Antibody Fv design against the Bifidobacterium Immunity protein 35 domain-containing protein

The antibody covers a surface of the Bifidobacterium Immunity protein 35 domain-containing protein made largely of loops, together with a patch of strand residues and a helical stretch bearing aromatic side chains.

Target sequence: MDIHEAIKLAEQVYPNMGVFGAAQNDVAWIFGLDFKTAENHPSEVGLPQIAVDKQDGSIHQLTPGTDAFWHYMTPDTEEVPLSSL

Starting Fv: VH: DVQLQESGPSLVKPSQTLSLTCSVTGDPIDGYYVSWIRKFPGNRLEYMGYVLRFEFTNYNPSLKSRISITRDTSKNQYYLDLNSVTTEDTATYYCANGDFEYWGQGTLVTVSA VL: DIVLTQSPATLSVTPGNSVSLSCRASQSVEDGLHWYQQKSHESPRLLIKFATGLQSGIPSRFSGSGSGTDFTLSINSVETEDFGMYFCQQVKGNTVTFGGGTKLEIK

Structure prediction before any mutation:
Amino acid sequence: MDIHEAIKLAEQVYPNMGVFGAAQNDVAWIFGLDFKTAENHPSEVGLPQIAVDKQDGSIHQLTPGTDAFWHYMTPDTEEVPLSSL
Amino acid sequence: DVQLQESGPSLVKPSQTLSLTCSVTGDPIDGYYVSWIRKFPGNRLEYMGYVLRFEFTNYNPSLKSRISITRDTSKNQYYLDLNSVTTEDTATYYCANGDFEYWGQGTLVTVSA
Amino acid sequence: DIVLTQSPATLSVTPGNSVSLSCRASQSVEDGLHWYQQKSHESPRLLIKFATGLQSGIPSRFSGSGSGTDFTLSINSVETEDFGMYFCQQVKGNTVTFGGGTKLEIK
């Protein structure tokens, strides 16, 4: 799937958030998410980092110490500049 | 195998910025993801945050206004800056890899006038 | 934030006896709970990943059980080298959190 399709899937799960940063590898799109407006930005809430599986579109939270973190944060992960979208 | 080692000052004055370095040696892939954790007097552990490769950060919300975690991949080093410290920031500071299998030895930082 | 509550705060045991350490989460973490040992003047040492996964090099007298909100670390036939602090850690939430610890000490 392409990055625009992956962003749509992420926004369906996190409707009050948008993509702040992006990266990719052979298996996943990697997104850092942040709240779209200050009204939706609680000061004490951690921000999600997620993987969107390129094959099935499944969404996985990337928390250190998880299997998803190891599976999707491969050594060949490359940044995708948001300006290139 | 990965080895992590914290370095920086052992004494910092209140209101200053605490700055620490985590140096990673061994297989760079295993040290690719680094987290910072601190242990207070009284043995309470607090997760501080991490930076992903490519400047993605995730910070403990209680520290979000004061913390910055950055990296220099050419030196395989990760940096912790904690601004506006108080005596309550006195702790042993650790860096660890992404699955918490490898930890540095820890460095005690005392915040005192 | 997901709060992890460990009990007891201190557990005194004679070597050779078995013990169980409790960790309770304020909301379900599924199997996303890890256990650490920290001896005096040492760094934390990972014992158990994902509630039950014993790590390489950890003695088989250590075992983990539980899921959701209630987790247990068991030590069968405690040895003198096992005394120290034990921490649980959850990795399900957006932010990693630790329990307050249980001190295992000689009776």
């Amino acid at each position: 799937m392409d990055i625009h399709e992956a962003i749509k899937l992420a926004e369906q799960v996190y409707p009050n958030m948008g993509v702040f940063g992006a990266a990719q590898n052979d298996v996943a799109w990697i997104f850092g998410l942040d709240f779209k407006t200050a009204e939706n930005h609680p000061s004490e809430v951690g921000l999600p980092q997620i993987a969107v599986d390129k094959q099935d579109g499944s969404i996985h939270q990337l928390t250190p110490g998880t299997d998803a973190f190891w599976h999707y944060m491969t050594p060949d992960t490359e940044e995708v500049p948001l300006s290139s979208l | 195998d990965v080895q992590l080692q914290e370095s920086g000052p052992s004494l910092v004055k209140p209101s200053q910025t605490l700055s620490l370095t985590c140096s990673v040696t061994g297989d760079p892939i295993d040290g690719y993801y680094v987290s910072w954790i601190r242990k207070f007097p009284g043995n309470r552990l607090e997760y501080m945050g991490y930076v992903l490769r490519f400047e993605f950060t995730n910070y403990n919300p209680s520290l979000k206004s004061r913390i910055s975690i950055t990296r220099d991949t050419s030196k395989n080093q990760y940096y912790l800056d904690l601004n506006s410290v108080t005596t309550e920031d006195t702790a042993t500071y650790y860096c660890a890899n992404g699955d918490f299998e490898y930890w540095g030895q820890g460095t005690l930082v005392t915040v005192s006038a | 934030d997901i709060v992890l509550t460990q009990s007891p705060a201190t557990l005194s045991v004679t070597p050779g006896n078995s013990v169980s350490l409790s960790c309770r989460a304020s909301q379900s973490v599924e199997d996303g709970l890890h256990w650490y040992q920290q001896k005096s003047h040492e760094s934390p040492r990972l014992l158990i990943k994902f509630a039950t996964g014993l790590q390489s090099g950890i003695p088989s007298r250590f075992s983990g059980s539980g899921s959701g909100t209630d987790f247990t670390l068991s030590i069968n036939s405690v040895e003198t080298e096992d005394f120290g602090m034990y921490f649980c850690q959850q990795v399900k939430g957006n932010t990693v959190t630790f329990g307050g610890g249980t001190k295992l000490e000689i009776k």

Numbering runs sequentially along each chain and follows no antibody scheme. In the starting design, heavy-chain CDR-H3 and the light chain meet around the target's Pro64 and Gly65. CDR-H1 lies against target Phe69 and Met73, CDR-H2 reaches the strands at target Ala22 and Ile30, and CDR-L3 hydrogen-bonds to target Gly46, Gln61 and Thr63.

All structures and binding outcomes here are computed estimates, and none has been measured. Each variant is built on and compared with the template, the best design so far.

Variant 1. Light-chain F50P/N94H replaces Phe50, which rests on target Thr66 and Asp67, and Asn94, which hydrogen-bonds to target Gln61 and the Gly46 backbone. The model says the pair leaves the interface about as strong, and the template stays. Pro50 has no steady contact, His94 lies against target Val45, and light-chain His34 trades its hydrogen bond to target Gly65 for packing. New heavy-chain contacts with target Ala23 and Gln49 may offset the losses.

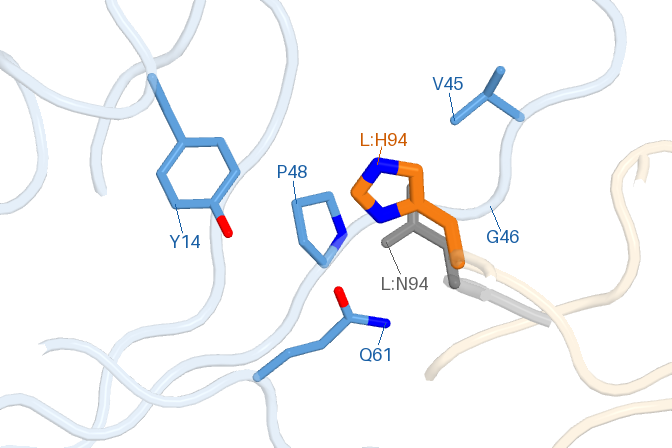
Light-chain N94H near target Val45, Gly46 and Gln61, with the old side chain gray, the new one orange and target residues blue, as in every close-up. These views use one predicted model apiece and draw its polar contacts as dashes; only those that persist from model to model count as bonds in the text.

Variant 2. Heavy-chain F100G removes the CDR-H3 ring that lies against target Pro64 and Gly65. Applied to this binder, the edit is predicted to be detrimental to binding, and it is dropped. The complex cannot be modelled with confidence, so its contacts are unknown. Aromatic rings stack well on proline, and glycine probably gives up that packing while loosening the loop.

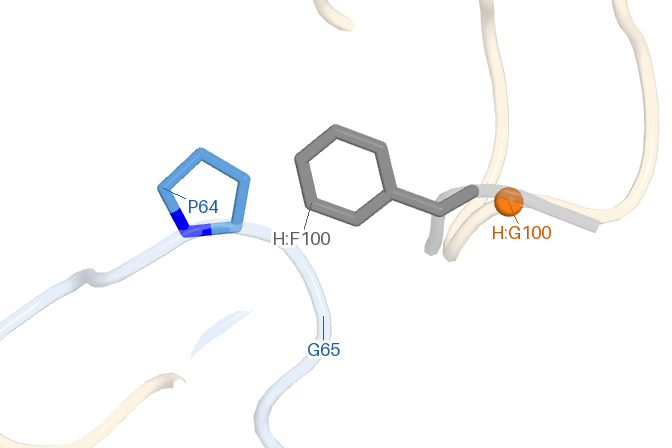
Heavy-chain F100G beside target Pro64 and Gly65.

Variant 3. Light-chain V91P alters a CDR-L3 valine that touches target Gly65 and Thr66. Carrying it, the binder forms a weaker predicted interaction than the template, so valine stays. No reliable pose emerges. Proline restricts the backbone and lacks an amide hydrogen, which may distort this part of CDR-L3.

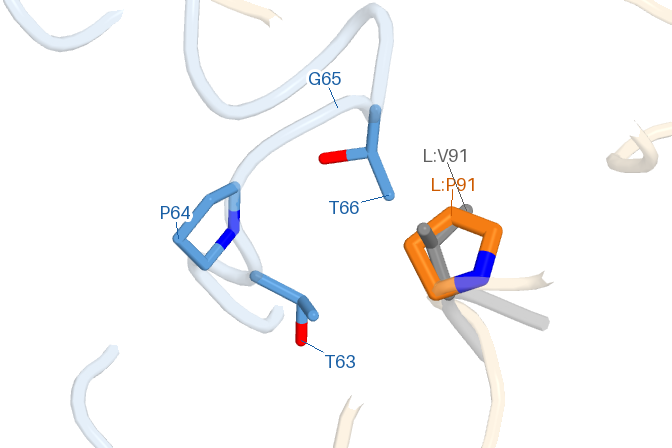
Light-chain V91P beside the target loop from Thr63 to Thr66.

Variant 4. Heavy-chain R53V replaces a CDR-H2 arginine that only grazes target Pro75. The variant is expected to gain affinity and becomes the template. Val53 makes similarly marginal contact with target Thr77, so the contacts do not explain the gain. Shedding a long, flexible, charged side chain with no partner on the target may help.

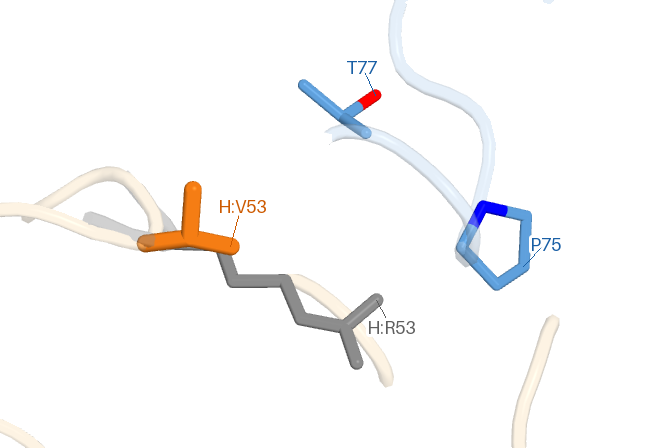
Heavy-chain R53V near target Pro75 and Thr77.

Variant 5. Heavy-chain L52S puts a small polar residue in place of the CDR-H2 leucine lying on target Gln49 and Met73. According to the model, interface strength is about the same, and the template keeps leucine. Ser52 hydrogen-bonds to target Gln49, while the heavy-chain Thr57 backbone loses its bond to that residue. The new polar contact may roughly repay what is lost.

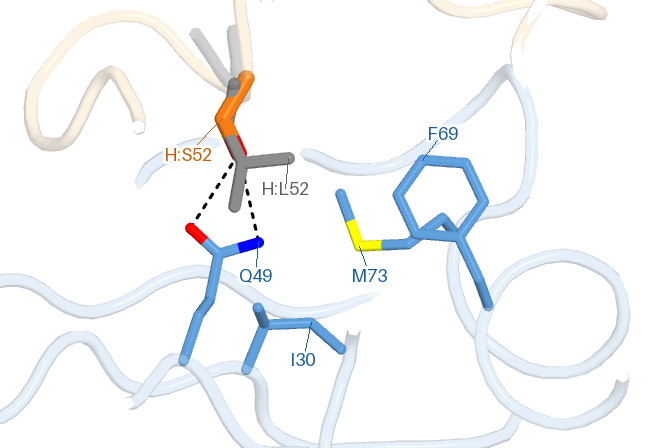
Heavy-chain L52S among target Ile30, Gln49, Phe69 and Met73.

Variant 6. Heavy-chain V53I/F54H changes neighbors in CDR-H2: Val53 brushes target Thr77, and Phe54 rests on target Glu79. The pair is predicted to be neutral for binding and is not carried forward. The longer Ile53 reaches both target residues, but His54 has no steady partner. Hydrogen bonds from heavy-chain Tyr32 to target Pro75 and from light-chain Asn94 to target Gln61 disappear, perhaps cancelling the added packing.

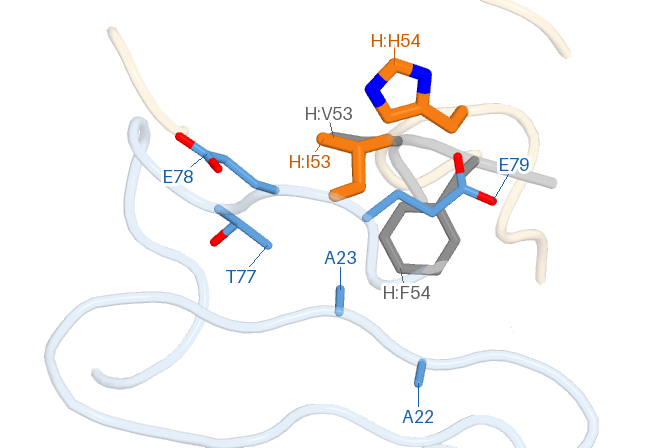
Heavy-chain V53I/F54H near target Ala23, Thr77 and Glu79.

Variant 7. Heavy-chain G31N/F54K replaces CDR-H1 Gly31, which has no steady target contact, and Phe54, which lies on target Glu79. With both edits, the modelled interaction is stronger than the template's, and this variant takes its place. Asn31 meets target Trp70, Lys54 makes no lasting contact, and heavy-chain Tyr50 gains target Met73, while heavy-chain Tyr32 loses its bond to target Pro75. Packing on the tryptophan may help, as may a positive charge near the target's acidic Glu79, but neither edit can be credited alone.

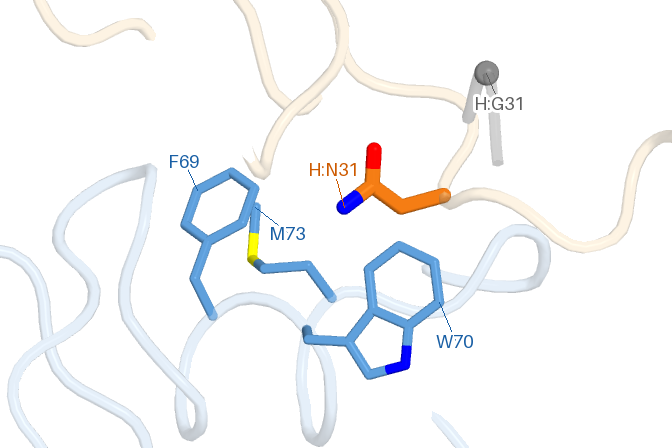
Heavy-chain G31N near target Phe69, Trp70 and Met73, with the old binder laid onto the new pose.

Variant 8. Heavy-chain Y33R/F100Y edits CDR-H1 Tyr33, which contacts target Phe69, Met73 and Thr74 and bonds to the Thr74 backbone, and CDR-H3 Phe100, which covers target Pro64 and Gly65. The variant is expected to lose affinity and is set aside. Tyr100 keeps the old contacts, while Arg33 lies along target Phe69, Trp70 and Met73 and bonds to the Met73 backbone. A charge on this hydrophobic patch is a plausible cost, although the new hydroxyl on Tyr100 could also contribute.

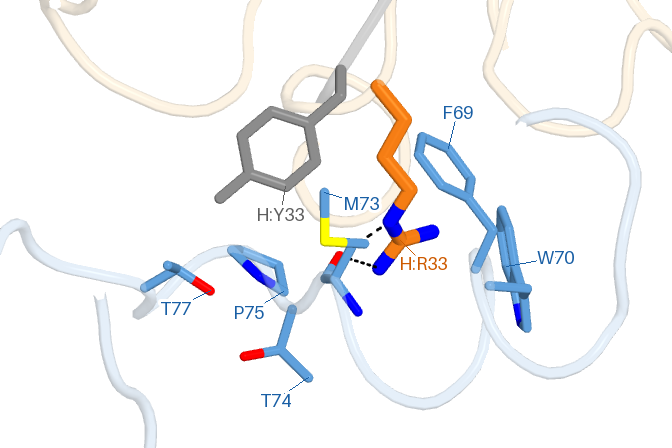
Heavy-chain Y33R beside target Phe69, Trp70, Met73 and Thr74.

Variant 9. Heavy-chain F56G comes with light-chain H34N. In CDR-H2, Phe56 covers target Ala22, Ile30, Phe31, Gly32 and Gln49; in CDR-L1, His34 bonds to the target's Gly65 backbone. The model says the pair greatly weakens the interface, and both edits are dropped. There is no trustworthy pose to inspect. Glycine probably uncovers the strand patch, and the shorter asparagine may miss the hydrogen bond, but their effects cannot be separated.

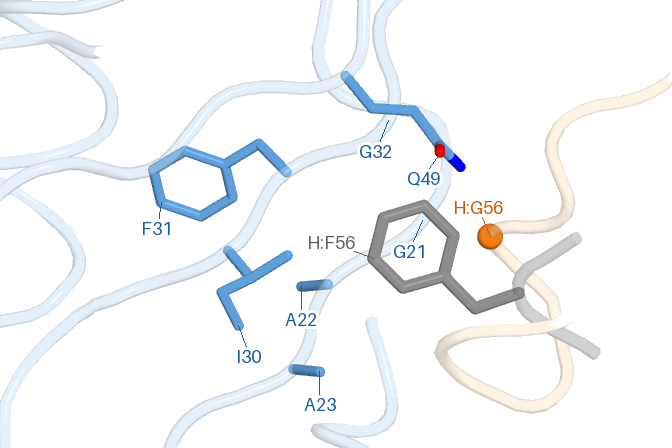
Heavy-chain F56G near target Ala22, Ile30 and Gln49, with the variant laid onto the template's pose.

Variant 10. Heavy-chain F56I exchanges the ring on that same strand patch for a branched aliphatic side chain. The edit is predicted to benefit binding and enters the template. Ile56 keeps the ring's contacts and adds target Gly21. Heavy-chain Tyr50 gains a bond to the target's Leu62 backbone, and heavy-chain Val53 reaches target Ala23. The patch seems to suit a compact hydrophobe, which may let CDR-H2 settle closer.

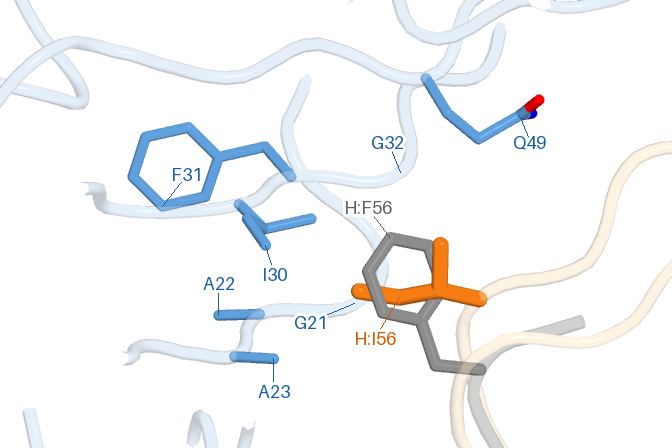
Heavy-chain F56I against target Gly21, Ala22, Ile30, Phe31 and Gly32.

Variant 11. Heavy-chain G98D comes with light-chain N94L. In CDR-H3, Gly98 bonds backbone to backbone with target Gly65; in CDR-L3, Asn94 bonds to the target's Gly46 backbone and lies along Gly46 to Pro48. With these edits, the computed interaction is weaker than the template's, and neither is kept. Asp98 retains the backbone bond and touches target Phe69. Leu94 contacts target Gly46, Pro48 and Gln61 without a hydrogen bond, and light-chain Gly93 loses its bond to target Thr63. Either the lost bonds or a charge beside the target's aromatic ring could be responsible.

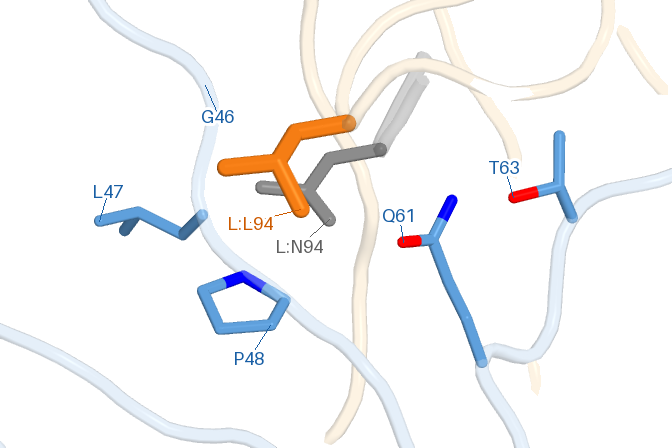
Light-chain N94L near target Gly46, Pro48, Gln61 and Thr63.

Variant 12. Light-chain V96L enlarges a CDR-L3 residue that just skims target Thr63 and Pro64. The variant is predicted to lose affinity, so valine remains. Leu96 presses against target Thr63, while light-chain Gly93 loses its bond to that residue and light-chain Val91 leaves target Gly65. Despite gains at heavy-chain Leu52 and light-chain Asn94, the extra bulk appears to disturb the fit of CDR-L3.

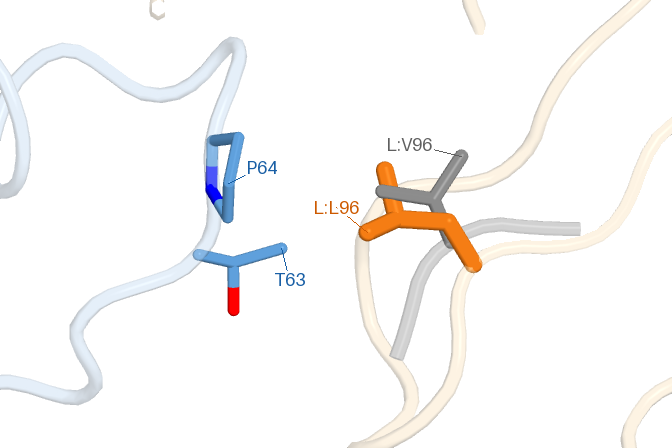
Light-chain V96L beside target Thr63 and Pro64.

Variant 13. Light-chain N94L, now alone, replaces the asparagine that bonds to target Gly46 and lies along Gly46 to Pro48. The model says it weakens the interface, and the template stands. Leu94 packs as in variant 11, and both the Gly46 bond and the bond from light-chain Gly93 to target Thr63 are again lost. This edit thus suffices for a predicted loss, leaving heavy-chain G98D unresolved. Variant 1 gives up the Gly46 bond without net cost but keeps the Thr63 bond, so the latter, or polarity at this position, may matter more.

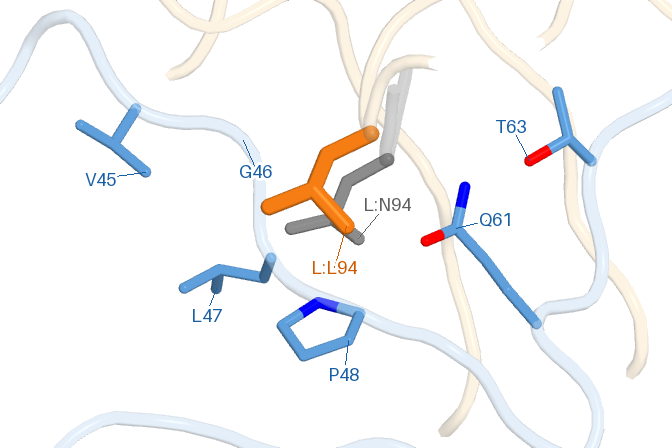
Light-chain N94L beside target Val45 to Pro48, Gln61 and Thr63.

Variant 14. Heavy-chain N58Y replaces a CDR-H2 asparagine that touches and hydrogen-bonds to target Gln49. In this binder, the edit is predicted to be detrimental and is discarded. Tyr58 lies on target Pro64 instead. Heavy-chain Val53 leaves target Ala23, and light-chain Lys92 and Gly93 lose their backbone bonds to target Gln61. The ring likely sacrifices a well-matched amide pairing and displaces nearby loops.

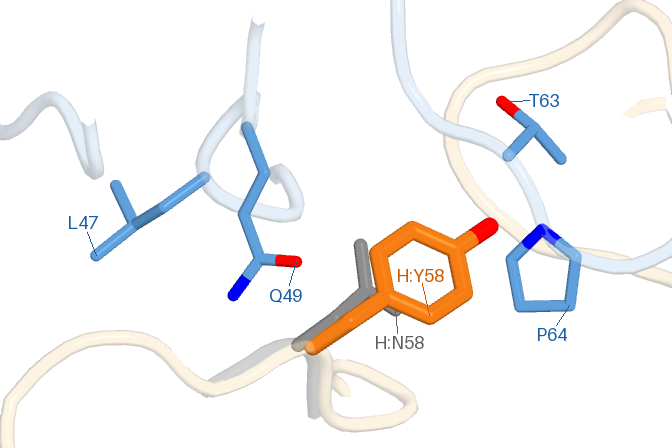
Heavy-chain N58Y among target Leu47, Gln49, Thr63 and Pro64.

Variant 15. Heavy-chain Y32F removes the hydroxyl from a CDR-H1 ring resting on target Pro75. Carrying it, the binder roughly matches the template in predicted strength, and tyrosine stays. Phe32 keeps the proline contact, and light-chain Val96 settles onto target Pro64. The hydroxyl appears dispensable here.

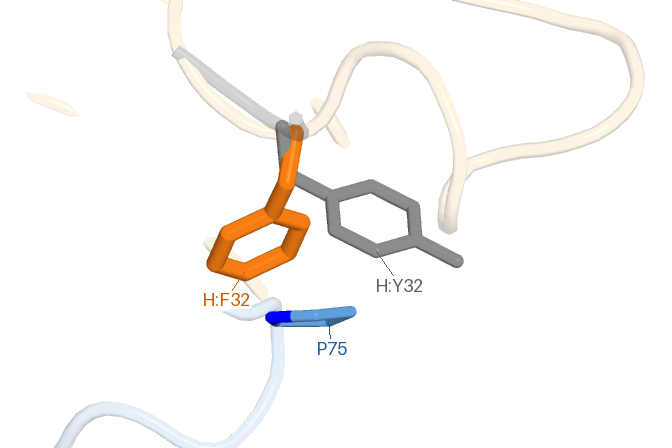
Heavy-chain Y32F beside target Pro75.

Variant 16. Heavy-chain Y32W places a larger ring at the same contact with target Pro75. The variant is expected to keep about the affinity of the template, which is unchanged. Trp32 rests on the proline and gains no further partner, suggesting that any of these aromatic faces is sufficient.

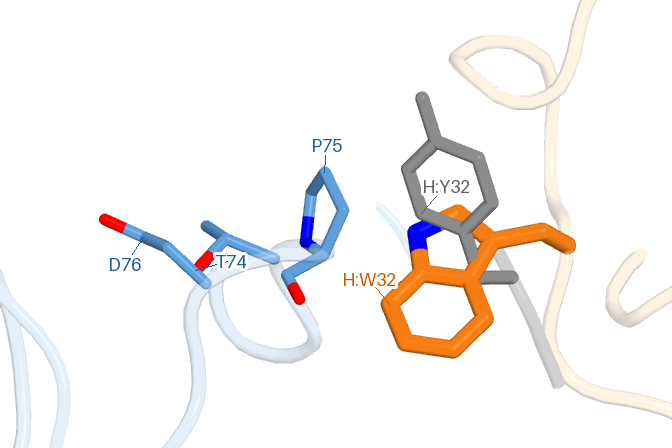
Heavy-chain Y32W near target Thr74, Pro75 and Asp76.

Variant 17. Heavy-chain Y50A comes with light-chain K92E. In CDR-H2, Tyr50 contacts target Pro64 and Phe69 and bonds to the Leu62 backbone; in CDR-L3, Lys92 bonds through its own backbone to target Gln61. The model says the pair strengthens the interface, and the variant becomes the template. Ala50 hardly reaches target Pro64, but heavy-chain Leu52 gains packing on target Gln49, Leu62 and Phe69. Glu92 keeps the backbone bond. Removing the ring may let the leucine seat better, although the charge reversal could contribute too.

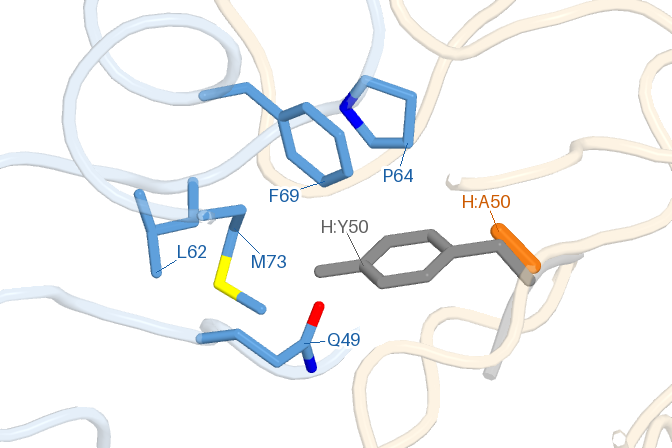
Heavy-chain Y50A among target Gln49, Leu62, Pro64 and Phe69.

The best design overall is variant 17, carrying heavy-chain G31N/Y50A/R53V/F54K/F56I and light-chain K92E. Its interface is confidently modelled, and its predicted binding is far better than that of the starting design.

Final Fv: VH: DVQLQESGPSLVKPSQTLSLTCSVTGDPIDNYYVSWIRKFPGNRLEYMGAVLVKEITNYNPSLKSRISITRDTSKNQYYLDLNSVTTEDTATYYCANGDFEYWGQGTLVTVSA VL: DIVLTQSPATLSVTPGNSVSLSCRASQSVEDGLHWYQQKSHESPRLLIKFATGLQSGIPSRFSGSGSGTDFTLSINSVETEDFGMYFCQQVEGNTVTFGGGTKLEIK

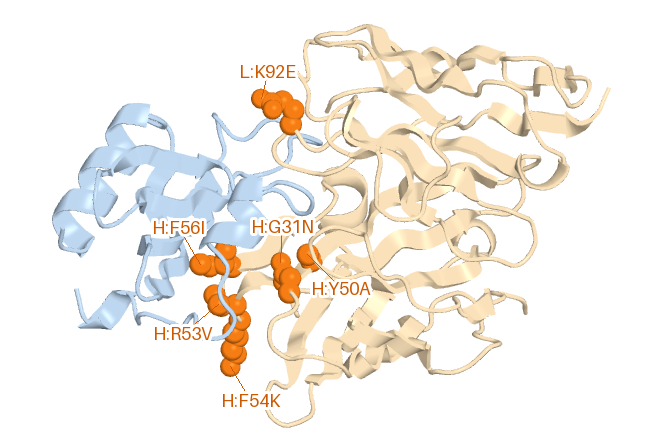
The whole final complex, with the target pale blue, the binder pale orange and side chains that differ from the start as orange spheres.

The predictions favor a close fit around the target loop from Gln61 to Thr66. That means an aromatic ring at heavy-chain 100, compact valines at light-chain 91 and 96, a polar residue at light-chain 94, and intact backbone bonds from heavy-chain Gly98 and light-chain Gly93. On the target's strands, they favor isoleucine over phenylalanine at heavy-chain 56, with heavy-chain Asn58 bonding to target Gln49. Heavy-chain Tyr33 and Leu52 cover target Phe69 and Met73, although serine is tolerated at 52. At the rim, heavy-chain 53 prefers valine to arginine, 32 accepts different aromatics, and 54 needs no steady side-chain contact. Heavy-chain Asn31 with Lys54, and heavy-chain Ala50 with light-chain Glu92, are supported only as pairs.

The predictions argue against glycine at heavy-chain 100, tyrosine at heavy-chain 58, proline at light-chain 91 and leucine at light-chain 94 or 96. Arginine at heavy-chain 33 and glycine at heavy-chain 56 are suspect, though seen only alongside other edits. Added packing is not favored when it costs CDR-L3 its backbone hydrogen bonds to target Gln61 or Thr63.